The target is a non-specific lipid-transfer protein from Solanum.

Target sequence: MSLCFVLANADVECTDVISNLFPCQGFLMNGDKSPSVACCSGAQTIAKQFQDSEKPDRESICLCLKNAAINLPIDLKKAAMLPLLCNFTTTIRIDPNVDCTK

Starting nanobody, numbered sequentially along its chain: EVQLVESGGGLVQPGGSLRLSCAASGFTFGPFIVIGWVRRAPGKGEELVARVLLFDGATSYADSVKGRFTISADISKNTAYLQMNSLRVEDTAVYYCARVLRPLGSRRYLFEYWGQGTLVTVSS

Predicted structure:
């Protein structure tokens, strides 16, 4: 399995952000009771990217997660528990009502 | 046991069309998946030609195929498709379907669930 070196410069794209959450579908939407190791790894990746980014990129990540929460049947209580269950801290939320300007 | 299975390859003449299929085996797509088509031509490296995020249908294409290829997906059938039009000899390659992931801070894509590939030959 080979890595592909396609992108040179990239702004934050929602496709990239959401691709890290694929392993979390079962926990967030389909009744799984705990996040898998892969889900936790993806969530940690997003949280670290958010922490390490400047304000425009942080707002973009926030908007990507907000849009997913608006359009998909995400269990918001489970989403709020991810940092605790996966042992990381973050200020980012998966919430259809979050204010991404802050 | 989790994999994507490619089909639909074959021999076509330049200017022709072909539709590739990519079916999930051992898992279901769901809205967070990003599916992509990667091709490997003789003497060339891998090229990510197209990708799609299923939840909103957002697509991205390599410049080499823009306007000629269309990626799509049908979540209910756990299948993604690559419609290839106006084919050229340089499109000859083995085409692979994969889950596409871009890790934290990376300028690289990672690819999971590779299938065996399907050969597309464009020749007179």
């Amino acid at each position: 399995m080979s890595l592909c070196f396609v992108l040179a410069n990239a702004d934050v794209e929602c496709t990239d952000v959401i691709s890290n959450l694929f392993p979390c579908q079962g926990f967030l939407m389909n009744g799984d009771k705990s996040p898998s190791v892969a889900c936790c790894s993806g969530a940690q990746t997003i949280a670290k990217q958010f922490q390490d980014s400047e304000k425009p990129d942080r707002e973009s990540i926030c908007l990507c997660l907000k849009n997913a929460a608006i359009n998909l049947p995400i269990d918001l209580k489970k989403a709020a528990m991810l940092p605790l269950l996966c042992n990381f801290t973050t200020t980012i939320r998966i919430d259809p009502n979050v204010d991404c300007t802050k | 046991e989790v994999q994507l299975v490619e089909s639909g390859g074959g021999l076509v003449q330049p200017g022709g069309s072909l539709r590739l299929s990519c079916a999930a085996s051992g898992f279901t797509f769901g809205p967070f998946i990003v599916i992509g088509w990667v091709r490997r031509a003789p003497g060339k490296g891998e090229e990510l030609v197209a990708r799609v995020l299923l939840f909103d249908g957002a697509t991205s294409y390599a410049d080499s195929v823009k306007g000629r290829f269309t990626i799509s997906a049908d979540i209910s059938k756990n299948t993604a498709y690559l419609q290839m039009n106006s084919l050229r000899v340089e499109d000859t390659a083995v085409y692979y379907c994969a889950r596409v992931l871009r890790p934290l801070g990376s300028r690289r894509y990672l690819f999971e669930y590779w299938g065996q590939g399907t050969l597309v030959t464009v020749s007179s």

Every structure and effect described here is a computer prediction, with nothing measured in the lab.

What happens when the nanobody takes p.Phe55Leu in CDR2 and p.Tyr109Val in CDR3? The mutant is predicted to be strongly deleterious. In the starting design, Phe55 rests against target Ala68 and Leu72, and Tyr109 against target Leu7. Both substitutions trade a ring for a smaller side chain, but the mutant cannot be placed reliably on the target, so neither can be singled out. The starting design remains the parent, the best so far, on which the next mutant is built.

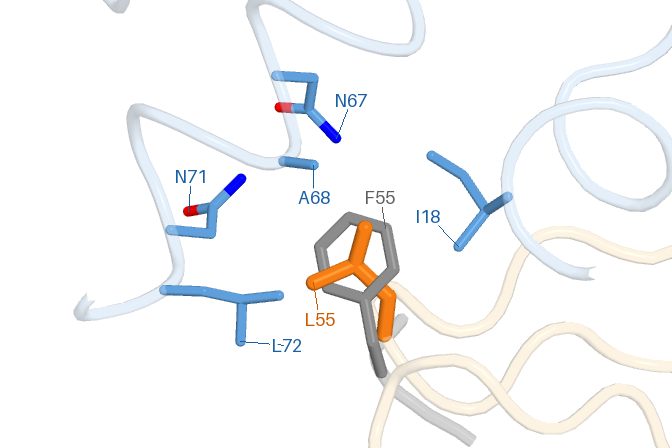
The p.Phe55Leu site, with the old side chain gray, the new one orange, and target residues including Ala68 and Leu72 blue. Each close-up shows one of several predicted models, with close polar atoms joined by dashes; the text goes by what most predictions agree on, which may be fewer bonds.

How does p.Ala58Leu in CDR2 fare alongside p.Arg99His in CDR3? The pair is computed to be unfavorable and is dropped. Ala58 only grazes target Thr15, whereas Leu58 lies against both Cys14 and Thr15. His99 still meets target Phe22 but lacks the arginine's hydrogen bond to the backbone of target Ser19. Histidine may be too short to reach, and that loss may outweigh any added packing.

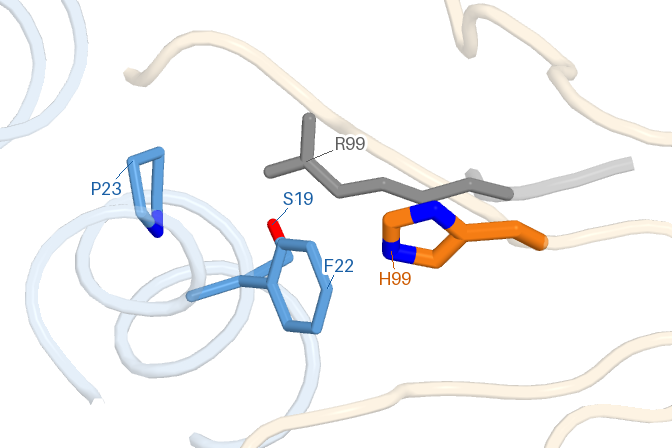
The p.Arg99His site beside target Ser19, Phe22 and Pro23.

What if p.Ala58Leu comes with p.Phe32Ile in CDR1? This combination is predicted to be beneficial and becomes the parent. Leu58 again covers target Cys14 and Thr15. Ile32 gives up the ring's contacts with target Ile18 and Leu72, but keeps Leu21, Phe22, Met29 and a backbone hydrogen bond to Gln25. Extra buried surface in CDR2 or an easier fit in CDR1 could account for the gain.

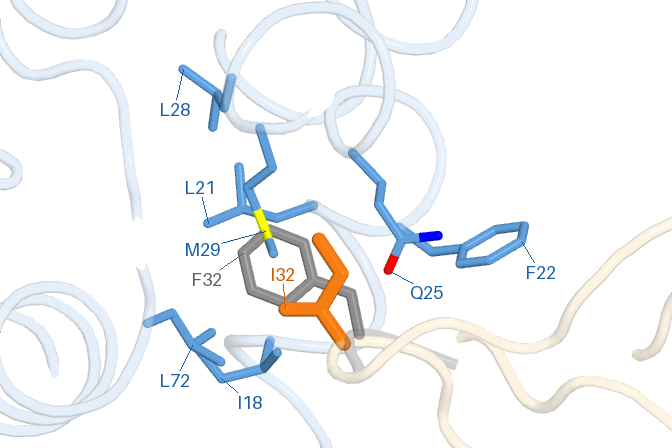
The p.Phe32Ile site among target Ile18, Leu21, Phe22, Gln25, Met29 and Leu72.

What do p.Gly30Gln and p.Ile32Leu do together in CDR1? They are computed to be favorable, and both join the parent. Gln30 leans on target Gln25, which glycine scarcely reaches. Leu32 retains the isoleucine's contacts and recovers target Ile18 and Leu72. Leucine branches farther from the backbone, which may suit this hydrophobic patch, though the two substitutions share the credit.

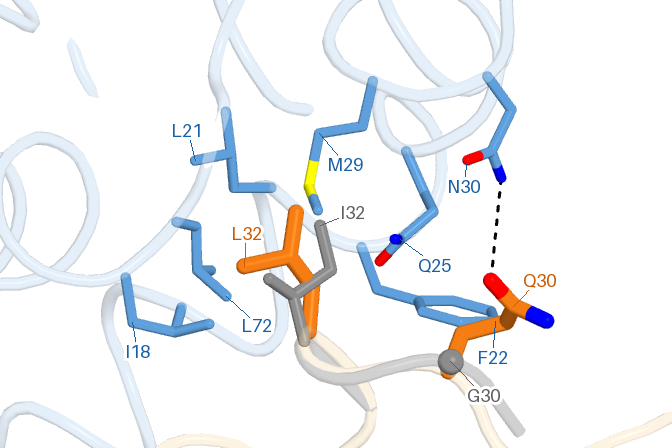
The p.Ile32Leu and p.Gly30Gln sites with target Ile18, Phe22, Gln25 and Leu72.

How does CDR1 respond to p.Pro31Val with p.Val34Gln? The effect is predicted to be strongly deleterious. In the parent, Pro31 touches target Leu72, and Val34 sits against target Thr15 and Ser19. No dependable complex emerges for the mutant. Losing proline may loosen the loop, or the longer, polar glutamine may fit poorly where valine sits.

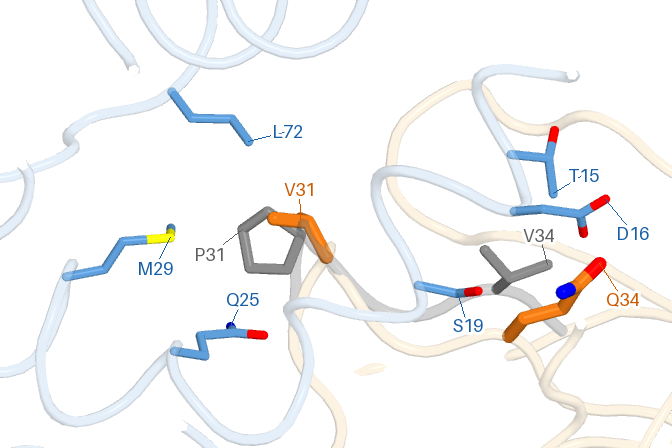
The p.Val34Gln and p.Pro31Val sites with target Thr15, Ser19, Met29 and Leu72.

What about p.Val34Ser combined with p.Gly105Ser in CDR3? This mutant is computed to be highly unfavorable. Ser34 only brushes target Thr15, giving up valine's packing there and on Ser19. Ser105 loses the glycine's backbone hydrogen bond to target Gln49, and binder Leu32 loses its own to target Gln25. Serine may offer too little nonpolar surface at 34, or disfavor a backbone shape that glycine allows at 105.

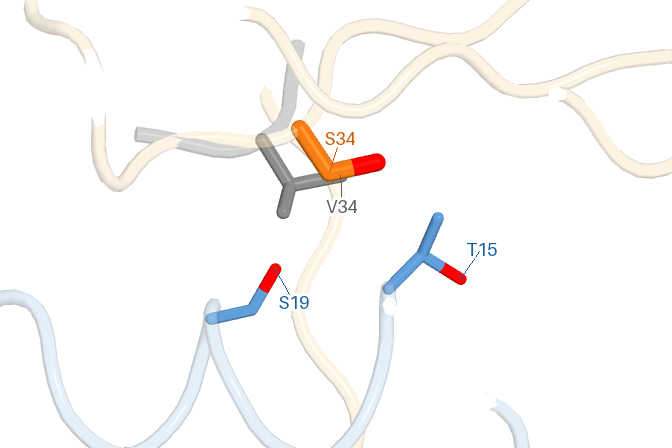
The p.Val34Ser site facing target Thr15 and Ser19.

What follows from p.Asp56Met in CDR2 and p.Leu104Gly in CDR3? They are predicted to be strongly deleterious. The parent's Asp56 hydrogen-bonds to target Asn67, while Leu104 nestles among target Asp16, Val17, Ile46 and Gln49. The mutant's placement is too uncertain to read, but methionine is a poor hydrogen-bond partner and glycine has no side chain to bury, so either could be costly.

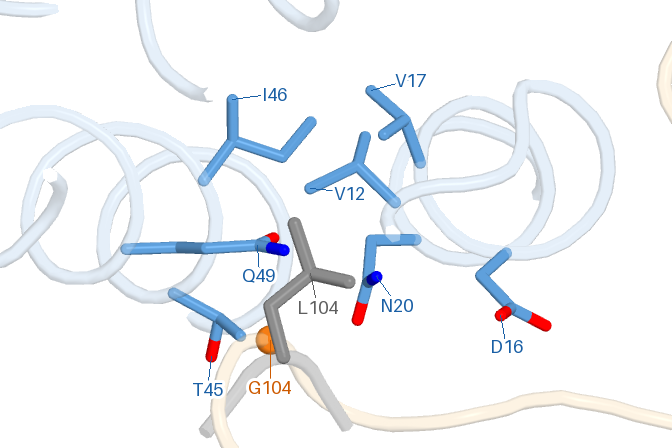
The p.Leu104Gly site near target Asp16, Val17, Ile46 and Gln49.

What if p.Gln30Gly and p.Leu32Phe restore the original CDR1? The reversal is computed to be highly unfavorable. Gly30 gives up most of the contact with target Gln25, while Phe32 meets the same residues as leucine. In CDR2, hydrogen bonds from Asp56 to target Asn67 and from Ser60 to target Glu13 disappear. The reverted loop may seat the whole nanobody a little differently.

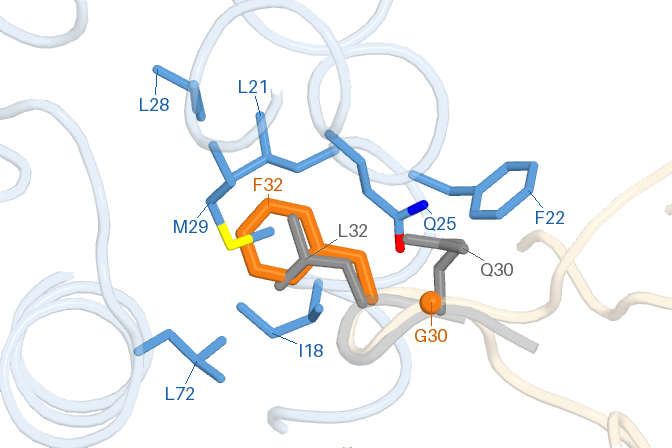
The p.Leu32Phe and p.Gln30Gly sites with target Leu21, Phe22, Gln25 and Met29.

How do p.Val34His in CDR1 and p.Arg107Thr in CDR3 turn out? Together they are predicted to be strongly deleterious. The parent's Arg107 touches target Ala10 and pairs its backbone with that of target Ala8. The mutant yields no trustworthy arrangement. Histidine may crowd target Thr15 and Ser19, where valine fits, but threonine could also disturb the backbone pairing.

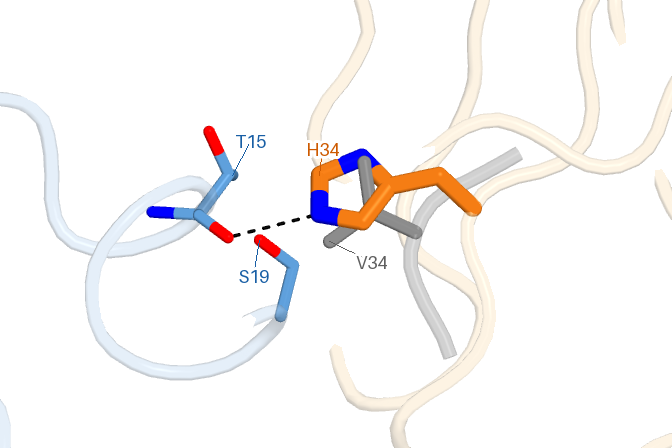
The p.Val34His site next to target Thr15 and Ser19.

What does p.Tyr113Ser do alone, at the end of CDR3? It is computed to be unfavorable. Tyr113 only skims target Phe22, and serine makes no lasting target contact. Binder Arg99 also loses its hydrogen bond to the backbone of target Ser19, suggesting that the tyrosine helps position other binder residues.

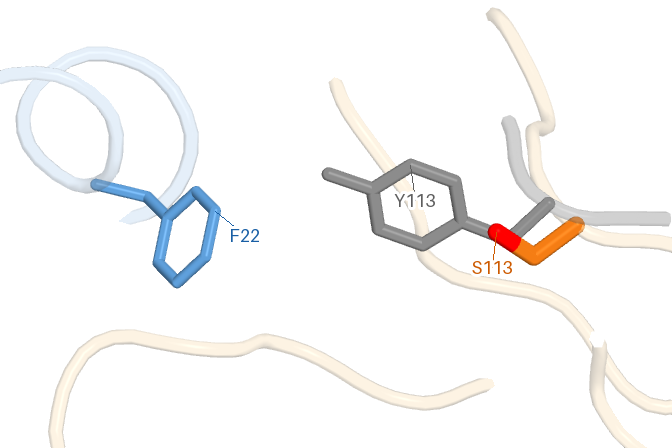
The p.Tyr113Ser site with target Phe22.

What is the effect of p.Leu101Gln in CDR3? It is predicted to be deleterious. Leu101 lies against target Ser19 and Asn20; glutamine keeps the first contact and turns the second into a hydrogen bond. Binder Phe111 also leaves target Phe5. A polar group must shed water to enter an interface, and the new bond may not repay that cost.

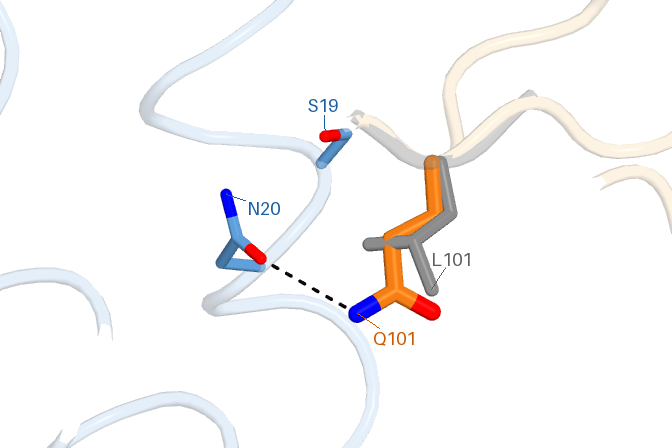
The p.Leu101Gln site beside target Ser19 and Asn20.

What happens when CDR3 swaps its aromatic residues through p.Phe111Tyr and p.Tyr113Phe? The swap is computed to be highly unfavorable. Phe111 sits against target Phe5 and Val6, but neither new ring holds a stable target contact. Hydrogen bonds from binder Tyr109 and Arg102 to the backbones of target Val6 and Asp11 also vanish. A hydroxyl added at 111 or removed at 113 may unsettle the hold on the target's N-terminal segment.

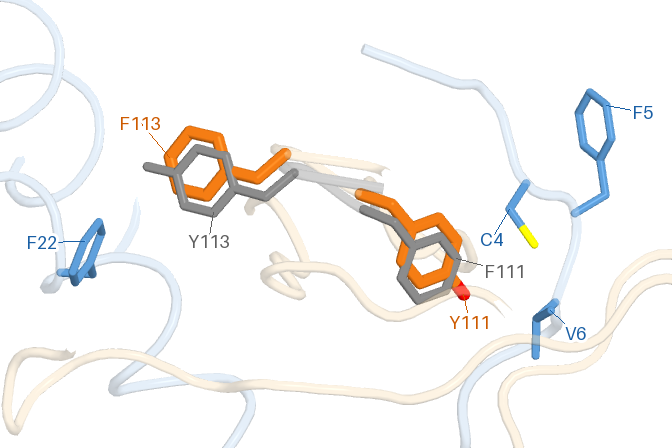
The p.Phe111Tyr and p.Tyr113Phe sites with target Cys4, Phe5, Val6 and Phe22.

Where do p.Leu58Lys in CDR2 and p.Leu104Val in CDR3 lead? The mutant is predicted to be strongly deleterious. Lys58 keeps target Cys14 but loses Thr15. Val104 meets target Thr45 and Gln49, abandoning Asp16, Val17 and Ile46, and binder Gly105 no longer hydrogen-bonds to target Gln49. Valine may be too short for the leucine's niche, and a charge at 58 may add to the cost.

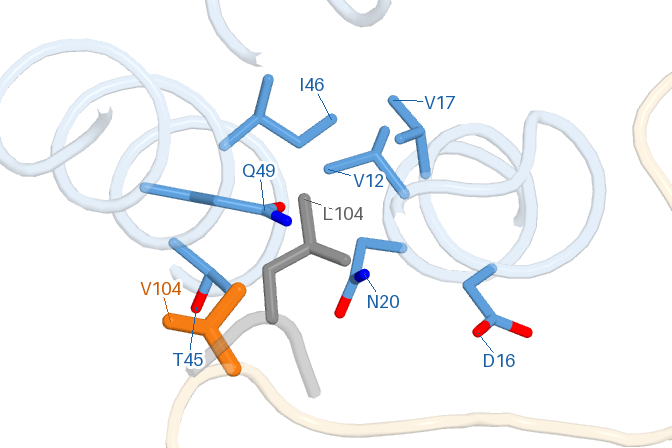
The p.Leu104Val site among target Asp16, Val17, Thr45, Ile46 and Gln49.

How does CDR2 take p.Leu53Ile together with p.Leu58Arg? The pair is computed to be unfavorable. Ile53 adds target Cys14 and Thr15 to the leucine's contact with Ile18, but Arg58, like lysine, loses target Thr15. Binder Leu32 also parts from target Ile18. The added packing may come at the expense of neighbors that already cover this helix.

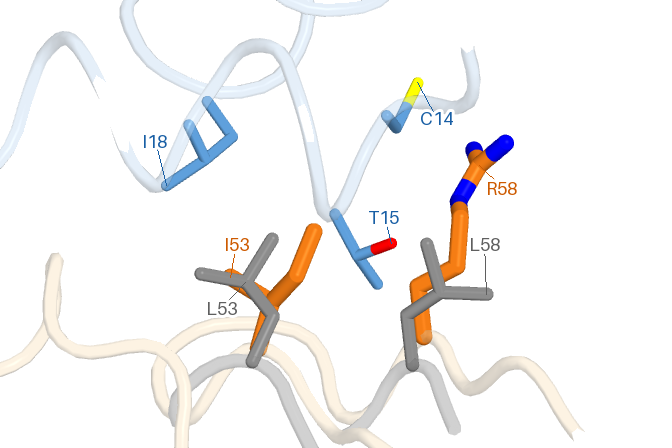
The p.Leu53Ile and p.Leu58Arg sites against target Cys14, Thr15 and Ile18.

What does a ring in CDR3 do, introduced as p.Leu104Phe? This substitution is predicted to be strongly deleterious. Phe104 lies along target Thr45, Lys48, Gln49 and Asp52, away from Asp16, Val17 and Ile46. As in the valine mutant, binder Gly105 and Arg102 lose their hydrogen bonds to target Gln49 and Asp11. The site appears to need leucine's shape as well as a nonpolar surface.

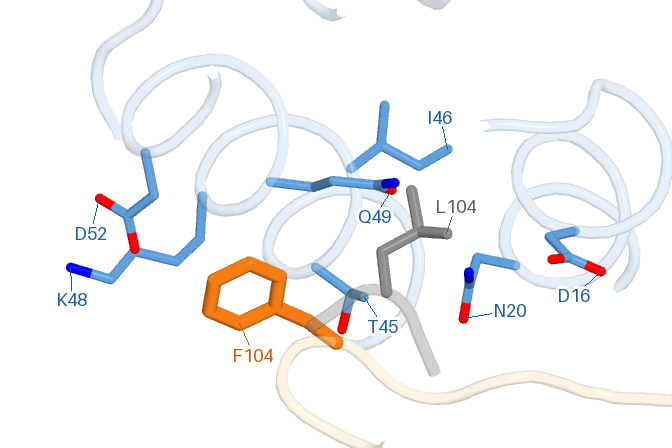
The p.Leu104Phe site with target Thr45, Lys48, Gln49 and Asp52.

What comes of exchanging isomers in CDR1 with p.Ile33Leu? The change is computed to be favorable, and this mutant becomes the parent. Both side chains touch target Phe22. Elsewhere, binder Pro31 regains target Met29, while framework Tyr96 leaves target Met1. The different branching may let CDR1 settle more comfortably, but the contacts do not clearly explain the gain.

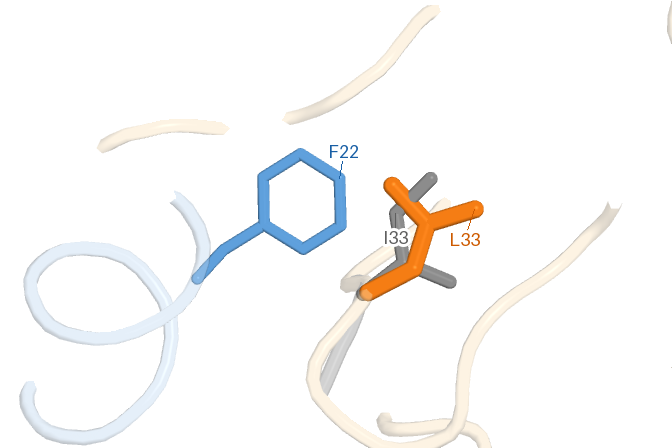
The p.Ile33Leu site against target Phe22.

How does p.Tyr109Val in CDR3 behave by itself? It is predicted to be neutral, so the parent keeps tyrosine. Tyr109 contacts target Val6 and Ala8 and pairs backbones with Val6, whereas valine only grazes target Phe5 and Val6. Those interactions seem dispensable here. This points to p.Phe55Leu as the likelier problem in the first mutant, although that had a different parent.

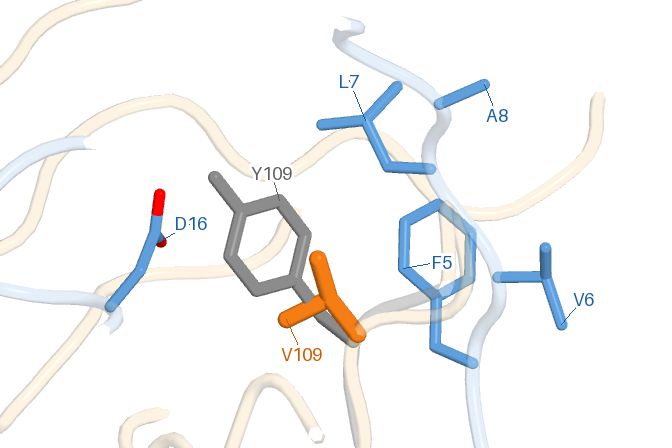
The p.Tyr109Val site near target Phe5, Val6, Leu7 and Ala8.

What results from p.Leu58Gly in CDR2 with p.Glu112Asp in CDR3? The combination is computed to be highly unfavorable and is not kept. Glycine removes the side chain that covers target Cys14 and Thr15, while Glu112 has only a glancing contact with target Met1. Losing leucine is the more obvious suspect, but with two substitutions and no reliable mutant complex, that remains a guess.

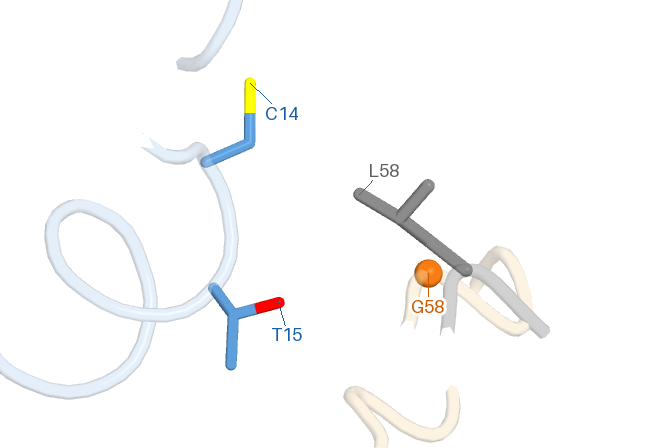
The p.Leu58Gly site beside target Cys14 and Thr15.

The best design overall carries p.Gly30Gln, p.Phe32Leu, p.Ile33Leu and p.Ala58Leu. Together they are predicted to be strongly beneficial relative to the start, and the interface is modelled with confidence.

Final sequence: EVQLVESGGGLVQPGGSLRLSCAASGFTFQPLLVIGWVRRAPGKGEELVARVLLFDGLTSYADSVKGRFTISADISKNTAYLQMNSLRVEDTAVYYCARVLRPLGSRRYLFEYWGQGTLVTVSS

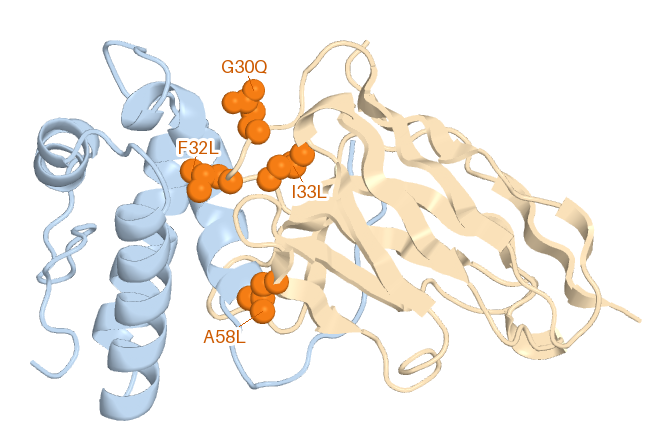
The final complex, with the target pale blue, the nanobody pale orange and the side chains that differ from the start as orange spheres.

Against this target, the predictions favor well-fitted nonpolar side chains supported by polar anchors. In CDR1, they favor Leu32 in the patch formed by target Ile18, Leu21, Phe22, Met29 and Leu72, with Leu33 on target Phe22, Gln30 by target Gln25, and a compact Val34 against target Thr15 and Ser19. In CDR2, they favor Leu58 over target Cys14 and Thr15, and probably an aromatic Phe55 by target Ala68 and Leu72. In CDR3, they favor Leu101 by target Ser19 and Asn20, Leu104 between target Val17 and Ile46, a supporting Tyr113, and probably Gly105 and Phe111.

The modelled anchors include salt bridges from binder Arg51 to target Glu13 and Asp16 and from binder Arg102 to target Asp16, though neither arginine is varied, and the hydrogen bond from binder Arg99 to the backbone of target Ser19. Binder position 109 tolerates valine. Single substitutions argue against glutamine at 101, phenylalanine at 104 and serine at 113. Paired ones suggest, less firmly, avoiding polar residues at 34, a positive charge or glycine at 58, and side chains smaller than leucine at 104.